# Mutating a nanobody against an Arsenicibacter rosenii nucleotidyl transferase domain protein

A cysteine on a helix, flanked by acidic side chains, was the most distinctive residue of this site. The target was a polymerase nucleotidyl transferase domain-containing protein from Arsenicibacter rosenii, and the binder was a 123-residue nanobody. All structures were predicted, and every binding outcome was computed from them rather than measured.

Target sequence: MHPIVEQKMASLKQLCEAHKIKSMYLFGSAVDGTFNEQRSDIDFLVRFQDGLRPEEAGQHLLTLQCELEDLFSRKVDLMIERPFRNPYFANSVEATKQMIYAA

Starting nanobody: QVQLQESGGGLVQPGGSLRLSCAASGDISSIYVVGWYRQAPGHQRELVAVKSRGGSSMYTESVKGRFTISRDNARKMVYLQMNSLKPEDTAVYYCNALTGEYASPDDDKYNYWGQGTQVTVSS

This is the structural model for those sequences.
């Protein structure tokens, strides 16, 4: 896990709690050692706690992404965990993903 | 406590523009995130745009490229510029403030709402 994420884990944990996150994974360059501090986005996969309606999950997703971009001062890609249809992308995610939060 | 008051709604033709304003008062230093929601008759209220204290903005897909949220902290104002309006944008628009750093958007104690302003886009 790149230090840029590790240094913010306490705040990230508070955000996950506020947005009803069940689990969060970090993946991509922030895990595989290729992170460029000037240019790289931070990639997260999330699963919401059970019982959220789709519009509620959408509200949390947009608000959380906005707050994470503030926290890290950079672009954040926030995706809901699901089976990915592109096998090259799916394999890349599985090869790099690291759990950083579990409720 | 925070009080929010919207203005700027009205009737416009398709393709037109409106600028919604939201005046904030009370304990405004506690506001961490501002947003605009809308509710059409028979629909659930939906988030349209959100802006964090640090300046990041996010939009629901149906308004990306047409709507812009902005915040003037000195005047204690939040704006929603709405361009290229469509009949589907017809709704009551609500200003929202989430207070407290990292407070839950679902917790009523930390959410404050205006009374709403009607936007009607004629077909």
């Amino acid at each position: 896990m790149h230090p840029i994420v590790e240094q913010k884990m306490a705040s990230l944990k508070q955000l996950c709690e506020a947005h009803k996150i069940k689990s969060m994974y970090l993946f991509g360059s922030a895990v595989d050692g290729t992170f460029n501090e000037q240019r790289s986005d931070i990639d997260f996969l999330v699963r919401f706690q059970d019982g959220l309606r789709p519009e509620e999950a959408g509200q949390h997703l947009l608000t959380l992404q906005c707050e994470l971009e503030d926290l890290f001062s950079r672009k954040v890609d926030l995706m809901i965990e699901r089976p990915f249809r592109n096998p090259y992308f799916a394999n890349s995610v599985e090869a790099t993903k690291q759990m950083i939060y579990a409720a | 406590q925070v009080q929010l008051q919207e203005s700027g709604g009205g009737l416009v033709q398709p393709g037109g523009s409106l600028r919604l304003s939201c005046a904030a008062s009370g304990d405004i230093s506690s506001i961490y995130v501002v947003g605009w929601y809308r509710q059409a008759p028979g629909h659930q209220r939906e988030l349209v745009a959100v802006k964090s204290r640090g300046g990041s903005s996010m939009y629901t897909e149906s308004v990306k490229g047409r709507f812009t949220i902005s915040r003037d902290n000195a005047r204690k104002m939040v704006y929603l510029q709405m361009n290229s309006l469509k009949p589907e944008d017809t709704a009551v628009y609500y200003c929202n403030a989430l207070t407290g750093e990292y407070a839950s958007p679902d917790d009523d104690k930390y959410n404050y709402w205006g009374q709403g302003t009607q936007v009607t886009v004629s077909s």

Numbering ran sequentially along each chain and followed no antibody scheme. In the starting model, the nanobody's CDR2 lay across the target's C66 and hydrogen-bonded to E69 and D70. CDR1 met target T63 and E67, the framework covered Q59 and L62, and CDR3 reached H60 and the stretch from S11 to K20. Every mutation was made in the nanobody, on the current lead, which at first was the starting design.

## 1. Position 56

With S to T at position 56, predicted binding weakened sharply. This CDR2 serine had rested against the target's C66 and hydrogen-bonded to E69, but the mutant could not be placed reliably. Threonine keeps the hydroxyl and adds a methyl branch, so the result suggested little room at this spot.

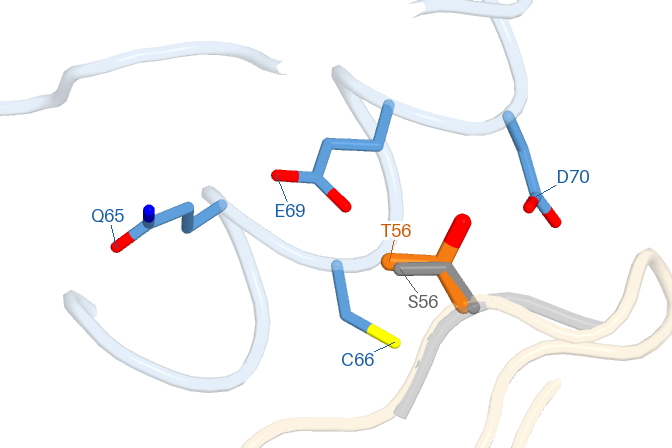
S to T at position 56, overlaid on the earlier pose near target C66 and E69, with the old side chain gray, the new one orange and target residues blue. In every panel, a dashed line is a polar contact in that particular model; the text goes by what most predictions agree on, which may be fewer bonds.

## 2. Position 32

One would expect the mutant with Y to K at position 32 to bind more tightly than the current lead. The CDR1 tyrosine had leaned on the target's E67, whereas lysine only grazed it. A positive charge may suit this acidic surface, though no salt bridge appeared. CDR2 also gained packing against target L62, C66 and E69. This mutant became the current lead.

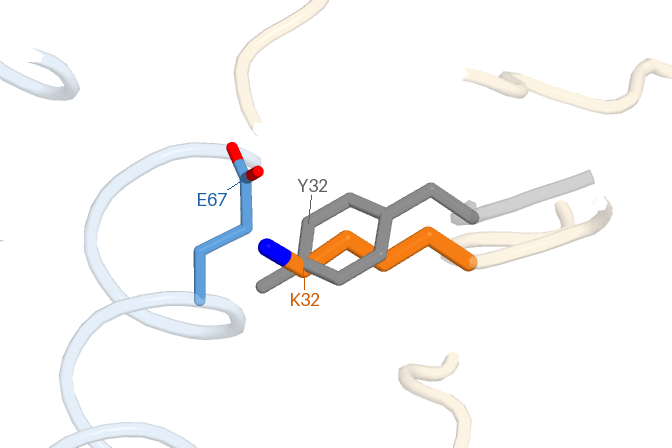
Y to K at position 32, beside target E67.

## 3. Positions 104 and 106

For S to F at position 104 with D to Q at position 106, predicted binding deteriorated badly. In CDR3, S104 had hydrogen-bonded to the backbone of target A18, which phenylalanine's side chain cannot do. Neutral glutamine lost the aspartate's salt bridge to target K20 and its hydrogen bond to H60. Either loss could have mattered, and the pair was dropped.

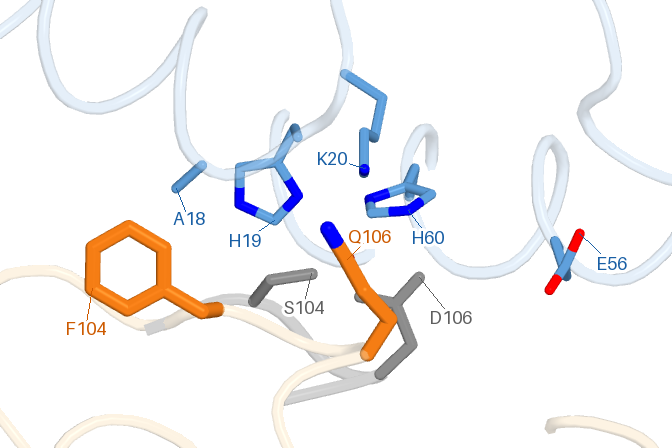
S to F at position 104 and D to Q at position 106, near target A18, K20 and H60.

## 4. Positions 50 and 102

For V to F at position 50 with Y to M at position 102, computed binding was much lower, and no dependable pose emerged. V50 in CDR2 had sat against target L62 and C66, while Y102 in CDR3 had covered S11, Q14 and L15. A ring in place of valine might have crowded the helix, but the mutations were not separated.

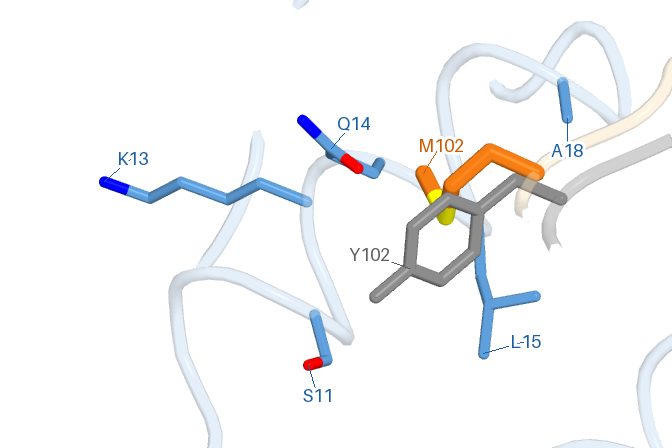
Y to M at position 102, overlaid on the earlier pose near target S11, Q14 and L15.

## 5. Position 105

P to S at position 105 was flagged for a large predicted affinity loss. The proline had nestled against target H19 and H60, and without it the placement became uncertain. Proline offers a nonpolar ring and restricts the backbone, so serine may have cost CDR3 both packing and shape.

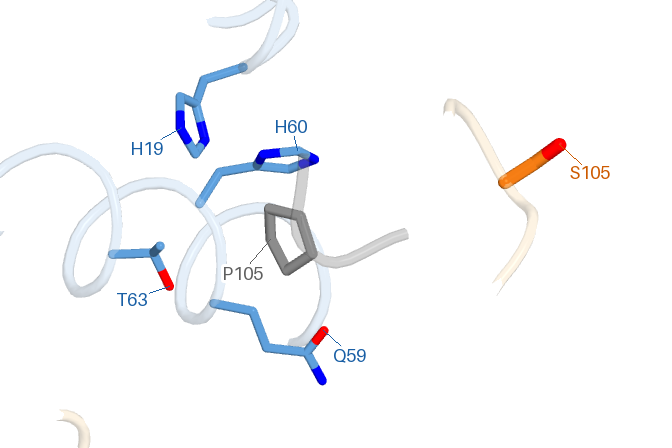
P to S at position 105, overlaid on the earlier pose near target H19 and H60.

## 6. Positions 52 and 106

With S to G at position 52 and D to T at position 106, predicted binding improved. Glycine gave up the serine's hydrogen bond to target D70, though the nanobody's R53 backbone formed a new one. Threonine lost the salt bridge to target K20, kept the bond to H60 and settled against E56 and H60. A neutral side chain plausibly suited acidic E56 better, but neither mutation was tested alone. Both entered the current lead.

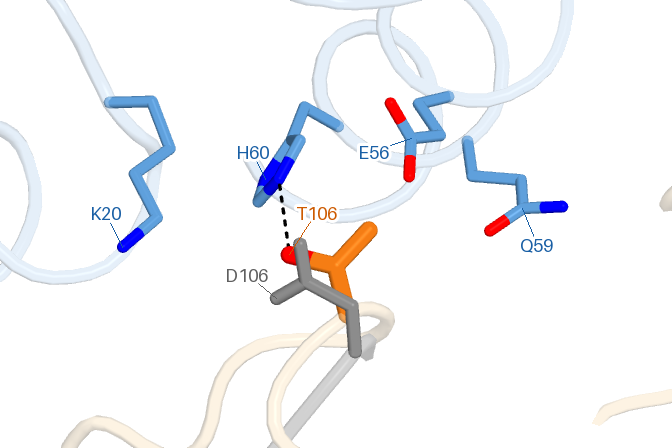
D to T at position 106, among target K20, E56 and H60.

## 7. Positions 59 and 104

The mutant with Y to F at position 59 and S to D at position 104 was expected to bind far more weakly than the current lead. It yielded no trustworthy pose. The nanobody's Y59 had only brushed target L62, whereas S104 had bonded to the A18 backbone. Aspartate's side chain normally cannot donate a hydrogen bond, which made it the likelier, though unproven, cause.

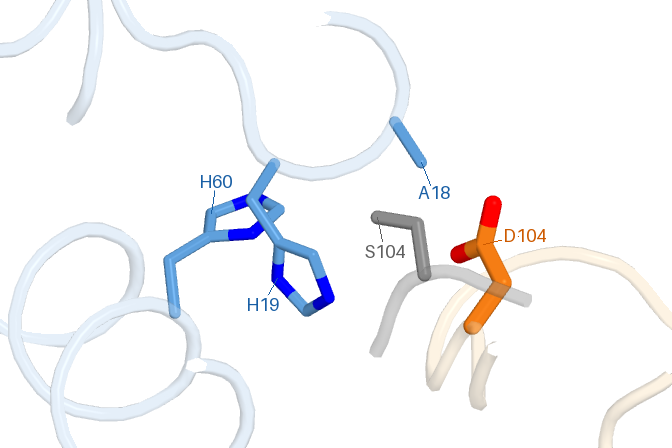
S to D at position 104, overlaid on the earlier pose near target A18 and H19.

## 8. Positions 58 and 102

After M to A at position 58 and Y to G at position 102, predicted binding was essentially unchanged. M58 in CDR2 had spanned target L62, Q65, C66 and E69, while alanine reached only L62. Glycine abandoned the tyrosine's patch at target S11, Q14 and L15. New contacts from nanobody S56 to target D70 and from T106 to Q59 may have compensated. The current lead was kept.

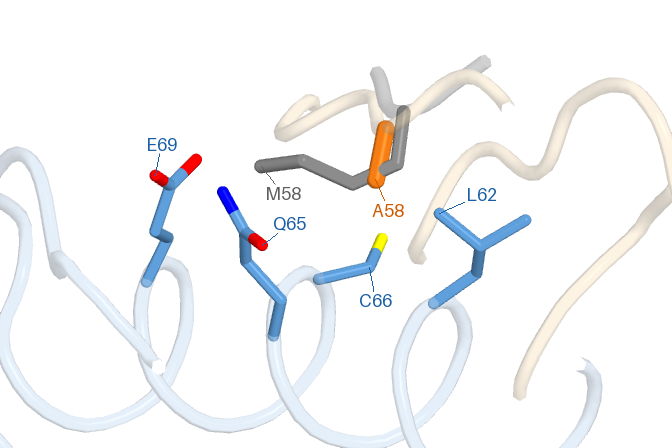
M to A at position 58, facing target L62, Q65, C66 and E69.

## 9. Positions 33 and 103

For V to L at position 33 with A to R at position 103, modelled binding was lower. The longer CDR1 leucine kept target E67 but traded T63 for C66. Arginine in CDR3, like alanine, made only glancing contacts. Nanobody S104 and T106 lost their packing with target A18 and E56, suggesting that added bulk had nudged the loop. Neither mutation was retained.

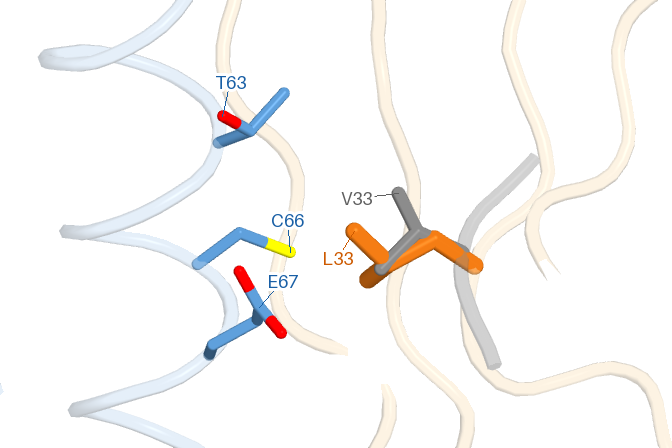
V to L at position 33, near target T63, C66 and E67.

## 10. Position 102

Y to G at position 102, now alone, was flagged as making little difference to predicted affinity. The ring's packing against target S11, Q14 and L15 vanished, while nanobody K32 drew closer to target E67. Despite its broad footprint, the tyrosine appeared dispensable. With no gain, the current lead kept it.

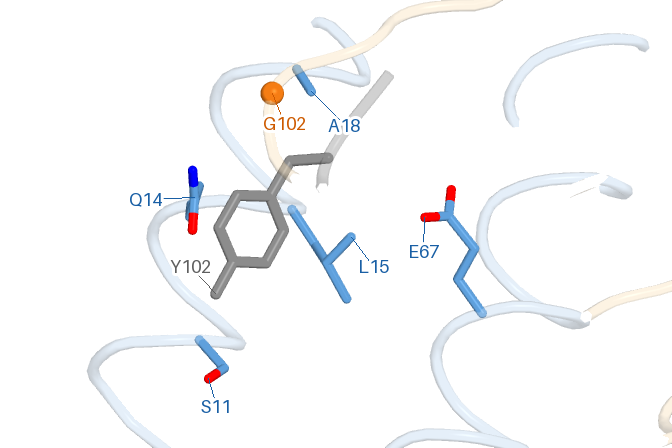
Y to G at position 102, near target S11, Q14 and L15.

## 11. Positions 52 and 98

With G to S at position 52 and L to I at position 98, predicted binding improved. The restored serine again touched target C66 and hydrogen-bonded to D70, while the R53 backbone bond disappeared and nanobody V50 moved from C66 to L62. Position 98 in CDR3 stayed marginal to target T63. The hydroxyl offered the more visible explanation, though isoleucine could have contributed. This mutant became the current lead.

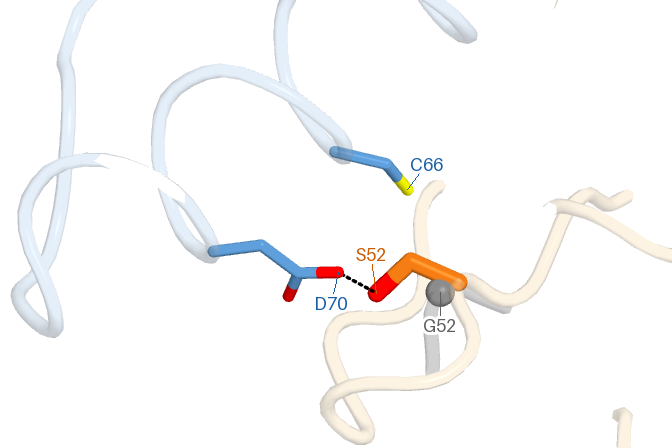
G to S at position 52, beside target C66 and D70.

## 12. Positions 56 and 105

One would expect S to D at position 56 with P to L at position 105 to give much weaker binding than the current lead. The mutant found no convincing placement. Aspartate put a negative charge where serine had bonded to target E69, and leucine replaced a rigid ring seated against Q59, H60 and T63. Either could have been responsible.

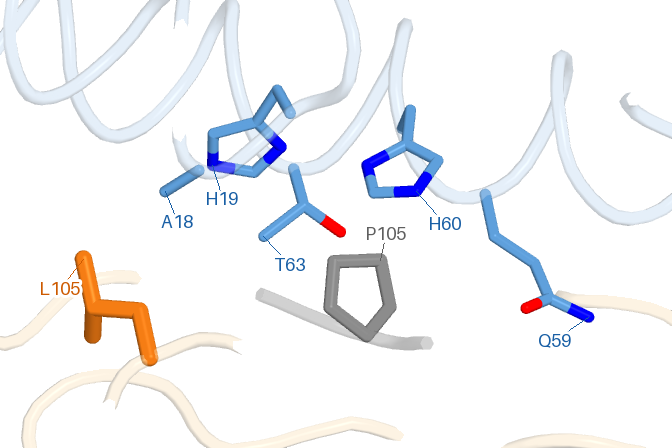
P to L at position 105, overlaid on the earlier pose near target Q59, H60 and T63.

## 13. Positions 32 and 56

For K to R at position 32 with S to R at position 56, predicted binding deteriorated steeply. Yet R32 formed a salt bridge with target E67, and R56 formed one with E69 and bonded to the S73 backbone. Position 56 left target C66, as did nanobody S52, and A103 lost its backbone bond to target H19. The charge pairs apparently did not make up for the altered fit.

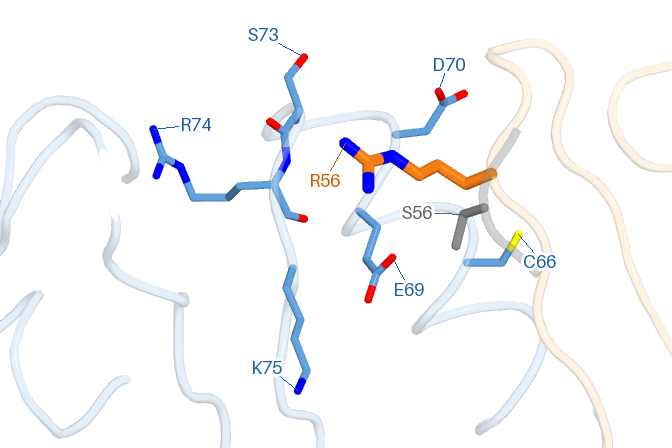
S to R at position 56, near target C66, E69, D70, S73 and R74.

## 14. Positions 32 and 105

For K to I at position 32 with P to L at position 105, computed binding was far lower, with no reliable pose. Isoleucine removed a positive charge near target E67, and leucine displaced the proline lying against Q59, H60 and T63. Earlier losses at position 105 pointed to the leucine, without clearing the isoleucine.

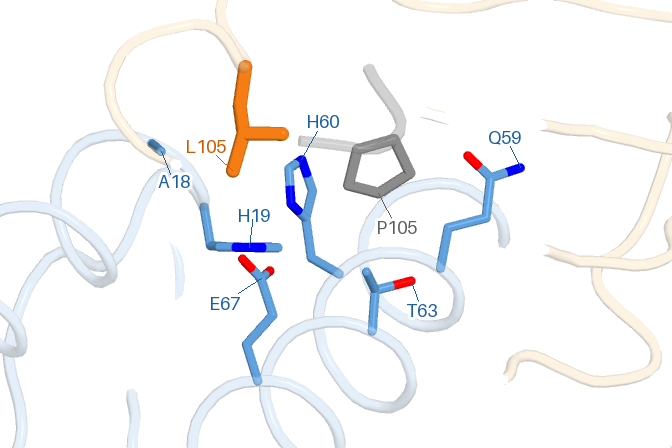
P to L at position 105, overlaid on the earlier pose near target H60 and T63.

## 15. Positions 52 and 58

S to L at position 52 with M to S at position 58 was flagged for a major predicted affinity loss. Leucine touched target C66, E67 and D70 but could not hydrogen-bond to D70, and the nanobody's G54 backbone lost its bond there too. S58 kept only target L62. Since alanine had been tolerated at position 58 in mutant 8, bulk at 52 seemed the stronger suspect.

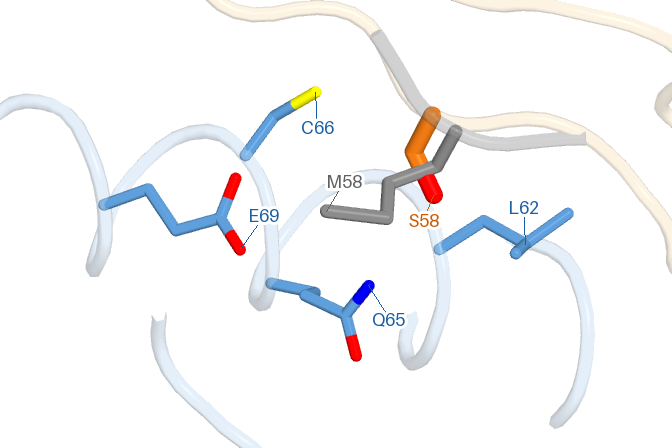
M to S at position 58, facing target L62, Q65, C66 and E69.

## 16. Positions 105 and 106

With P to S at position 105 and T to Y at position 106, predicted binding weakened greatly. Serine lost the proline's seat on target Q59, H60 and T63. Tyrosine left target E56 and H60 and hydrogen-bonded to H19 and E67 instead. Those bonds did not rescue a mutation at 105 that had already been costly alone.

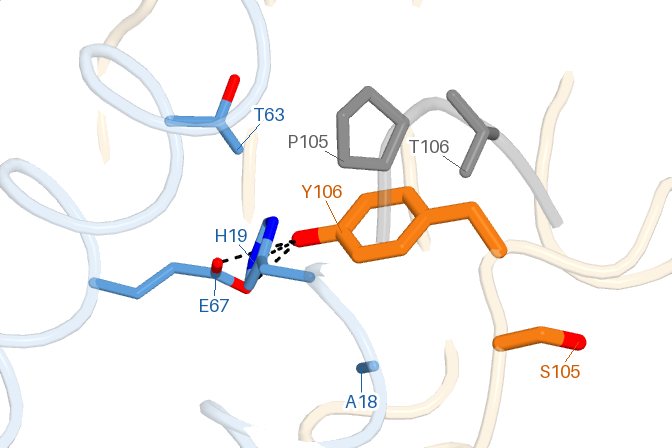
P to S at position 105 and T to Y at position 106, near target A18, H19, T63 and E67, with the old binder overlaid on the new pose.

## 17. Positions 56 and 102

The mutant with S to L at position 56 and Y to W at position 102 was expected to bind far less tightly than the current lead. Leucine still touched target C66 and E69 but lacked the hydrogen bond to E69. Tryptophan added contact with target S11 and a bond to Q14. Backbone bonds from nanobody G54 to target D70 and from A103 to H19 were lost, suggesting that bulk had disturbed both loops.

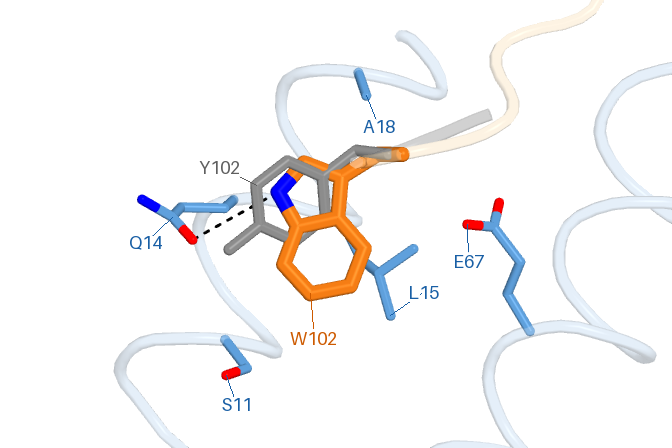
Y to W at position 102, against target S11, Q14 and L15.

## 18. Positions 56 and 101

After S to D at position 56 and E to M at position 101, predicted binding deteriorated markedly. The nanobody shifted, and D56 left target C66 and E69 for faint contact with L62 and Q65. Position 101 in CDR3 remained peripheral. Repulsion from the target's E69 and D70 was a plausible cause, though it was not isolated.

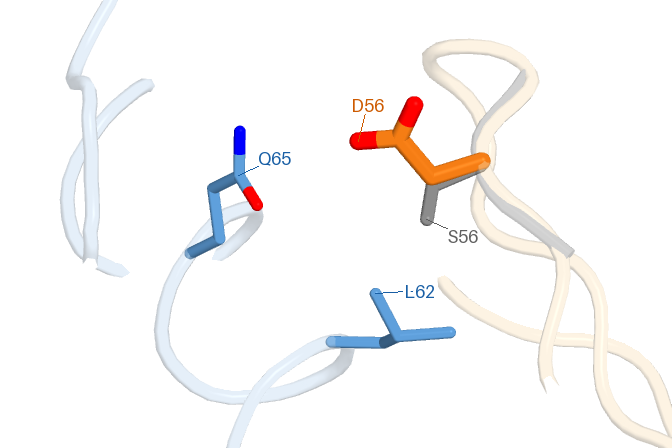
S to D at position 56, near target L62 and Q65, with the old binder overlaid on the new pose.

## 19. Positions 102 and 106

For Y to D at position 102 with T to D at position 106, modelled binding was much lower, and the pose was uncertain. The tyrosine had lain against target Q14 and L15, and the threonine against E56 and H60. Earlier leads had carried D106, so the new charge near nonpolar L15, or the two charges together, may have been the problem.

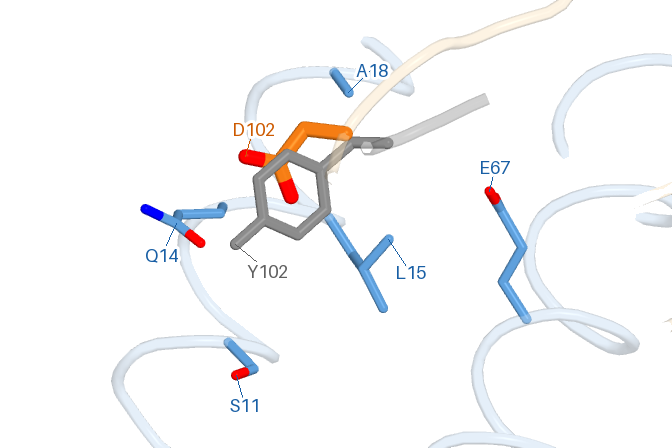
Y to D at position 102, overlaid on the earlier pose near target Q14 and L15.

## The final design and what the target wanted

Mutant 11 was the best design overall, with a confidently modelled interface and far better predicted binding than the start. It carried Y to K at position 32, L to I at position 98 and D to T at position 106.

Final nanobody: QVQLQESGGGLVQPGGSLRLSCAASGDISSIKVVGWYRQAPGHQRELVAVKSRGGSSMYTESVKGRFTISRDNARKMVYLQMNSLKPEDTAVYYCNAITGEYASPTDDKYNYWGQGTQVTVSS

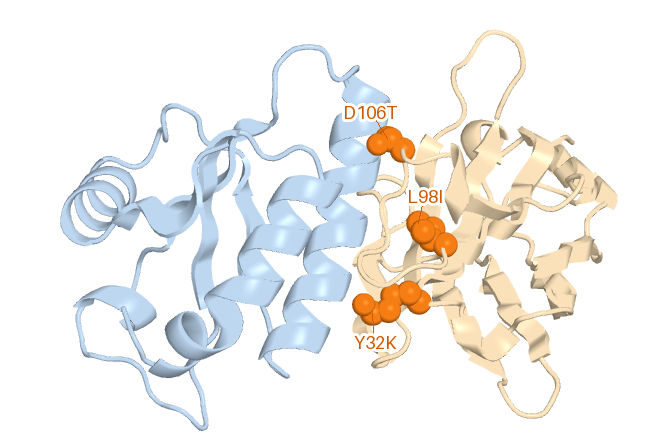
The final complex, with the target pale blue, the nanobody pale orange and side chains differing from the start shown as orange spheres.

The predictions favored a compact CDR2 over the target's C66, with serines at positions 52 and 56 bonding to E69 or D70 and the G54 backbone also meeting D70. Every mutant that replaced S56 fared much worse, even with threonine alone. Nanobody V33, Y37, L47 and V50 covered target Q59, L62 and T63, and lysine was preferred to tyrosine at position 32, near E67.

In CDR3, the predictions favored proline at 105 against target H60 and T63. On evidence from paired mutations, they also favored serine at 104 for the A18 backbone and small, neutral threonine at 106 beside E56 and H60. Y102 could be trimmed away at little predicted cost, and M58 shortened along with it.

The changes to avoid were replacing P105, adding bulk at positions 52 or 56, and placing a negative charge opposite the target's E69 and D70. Extra salt bridges or aromatic contacts brought no predicted gain in mutants that lost this close fit.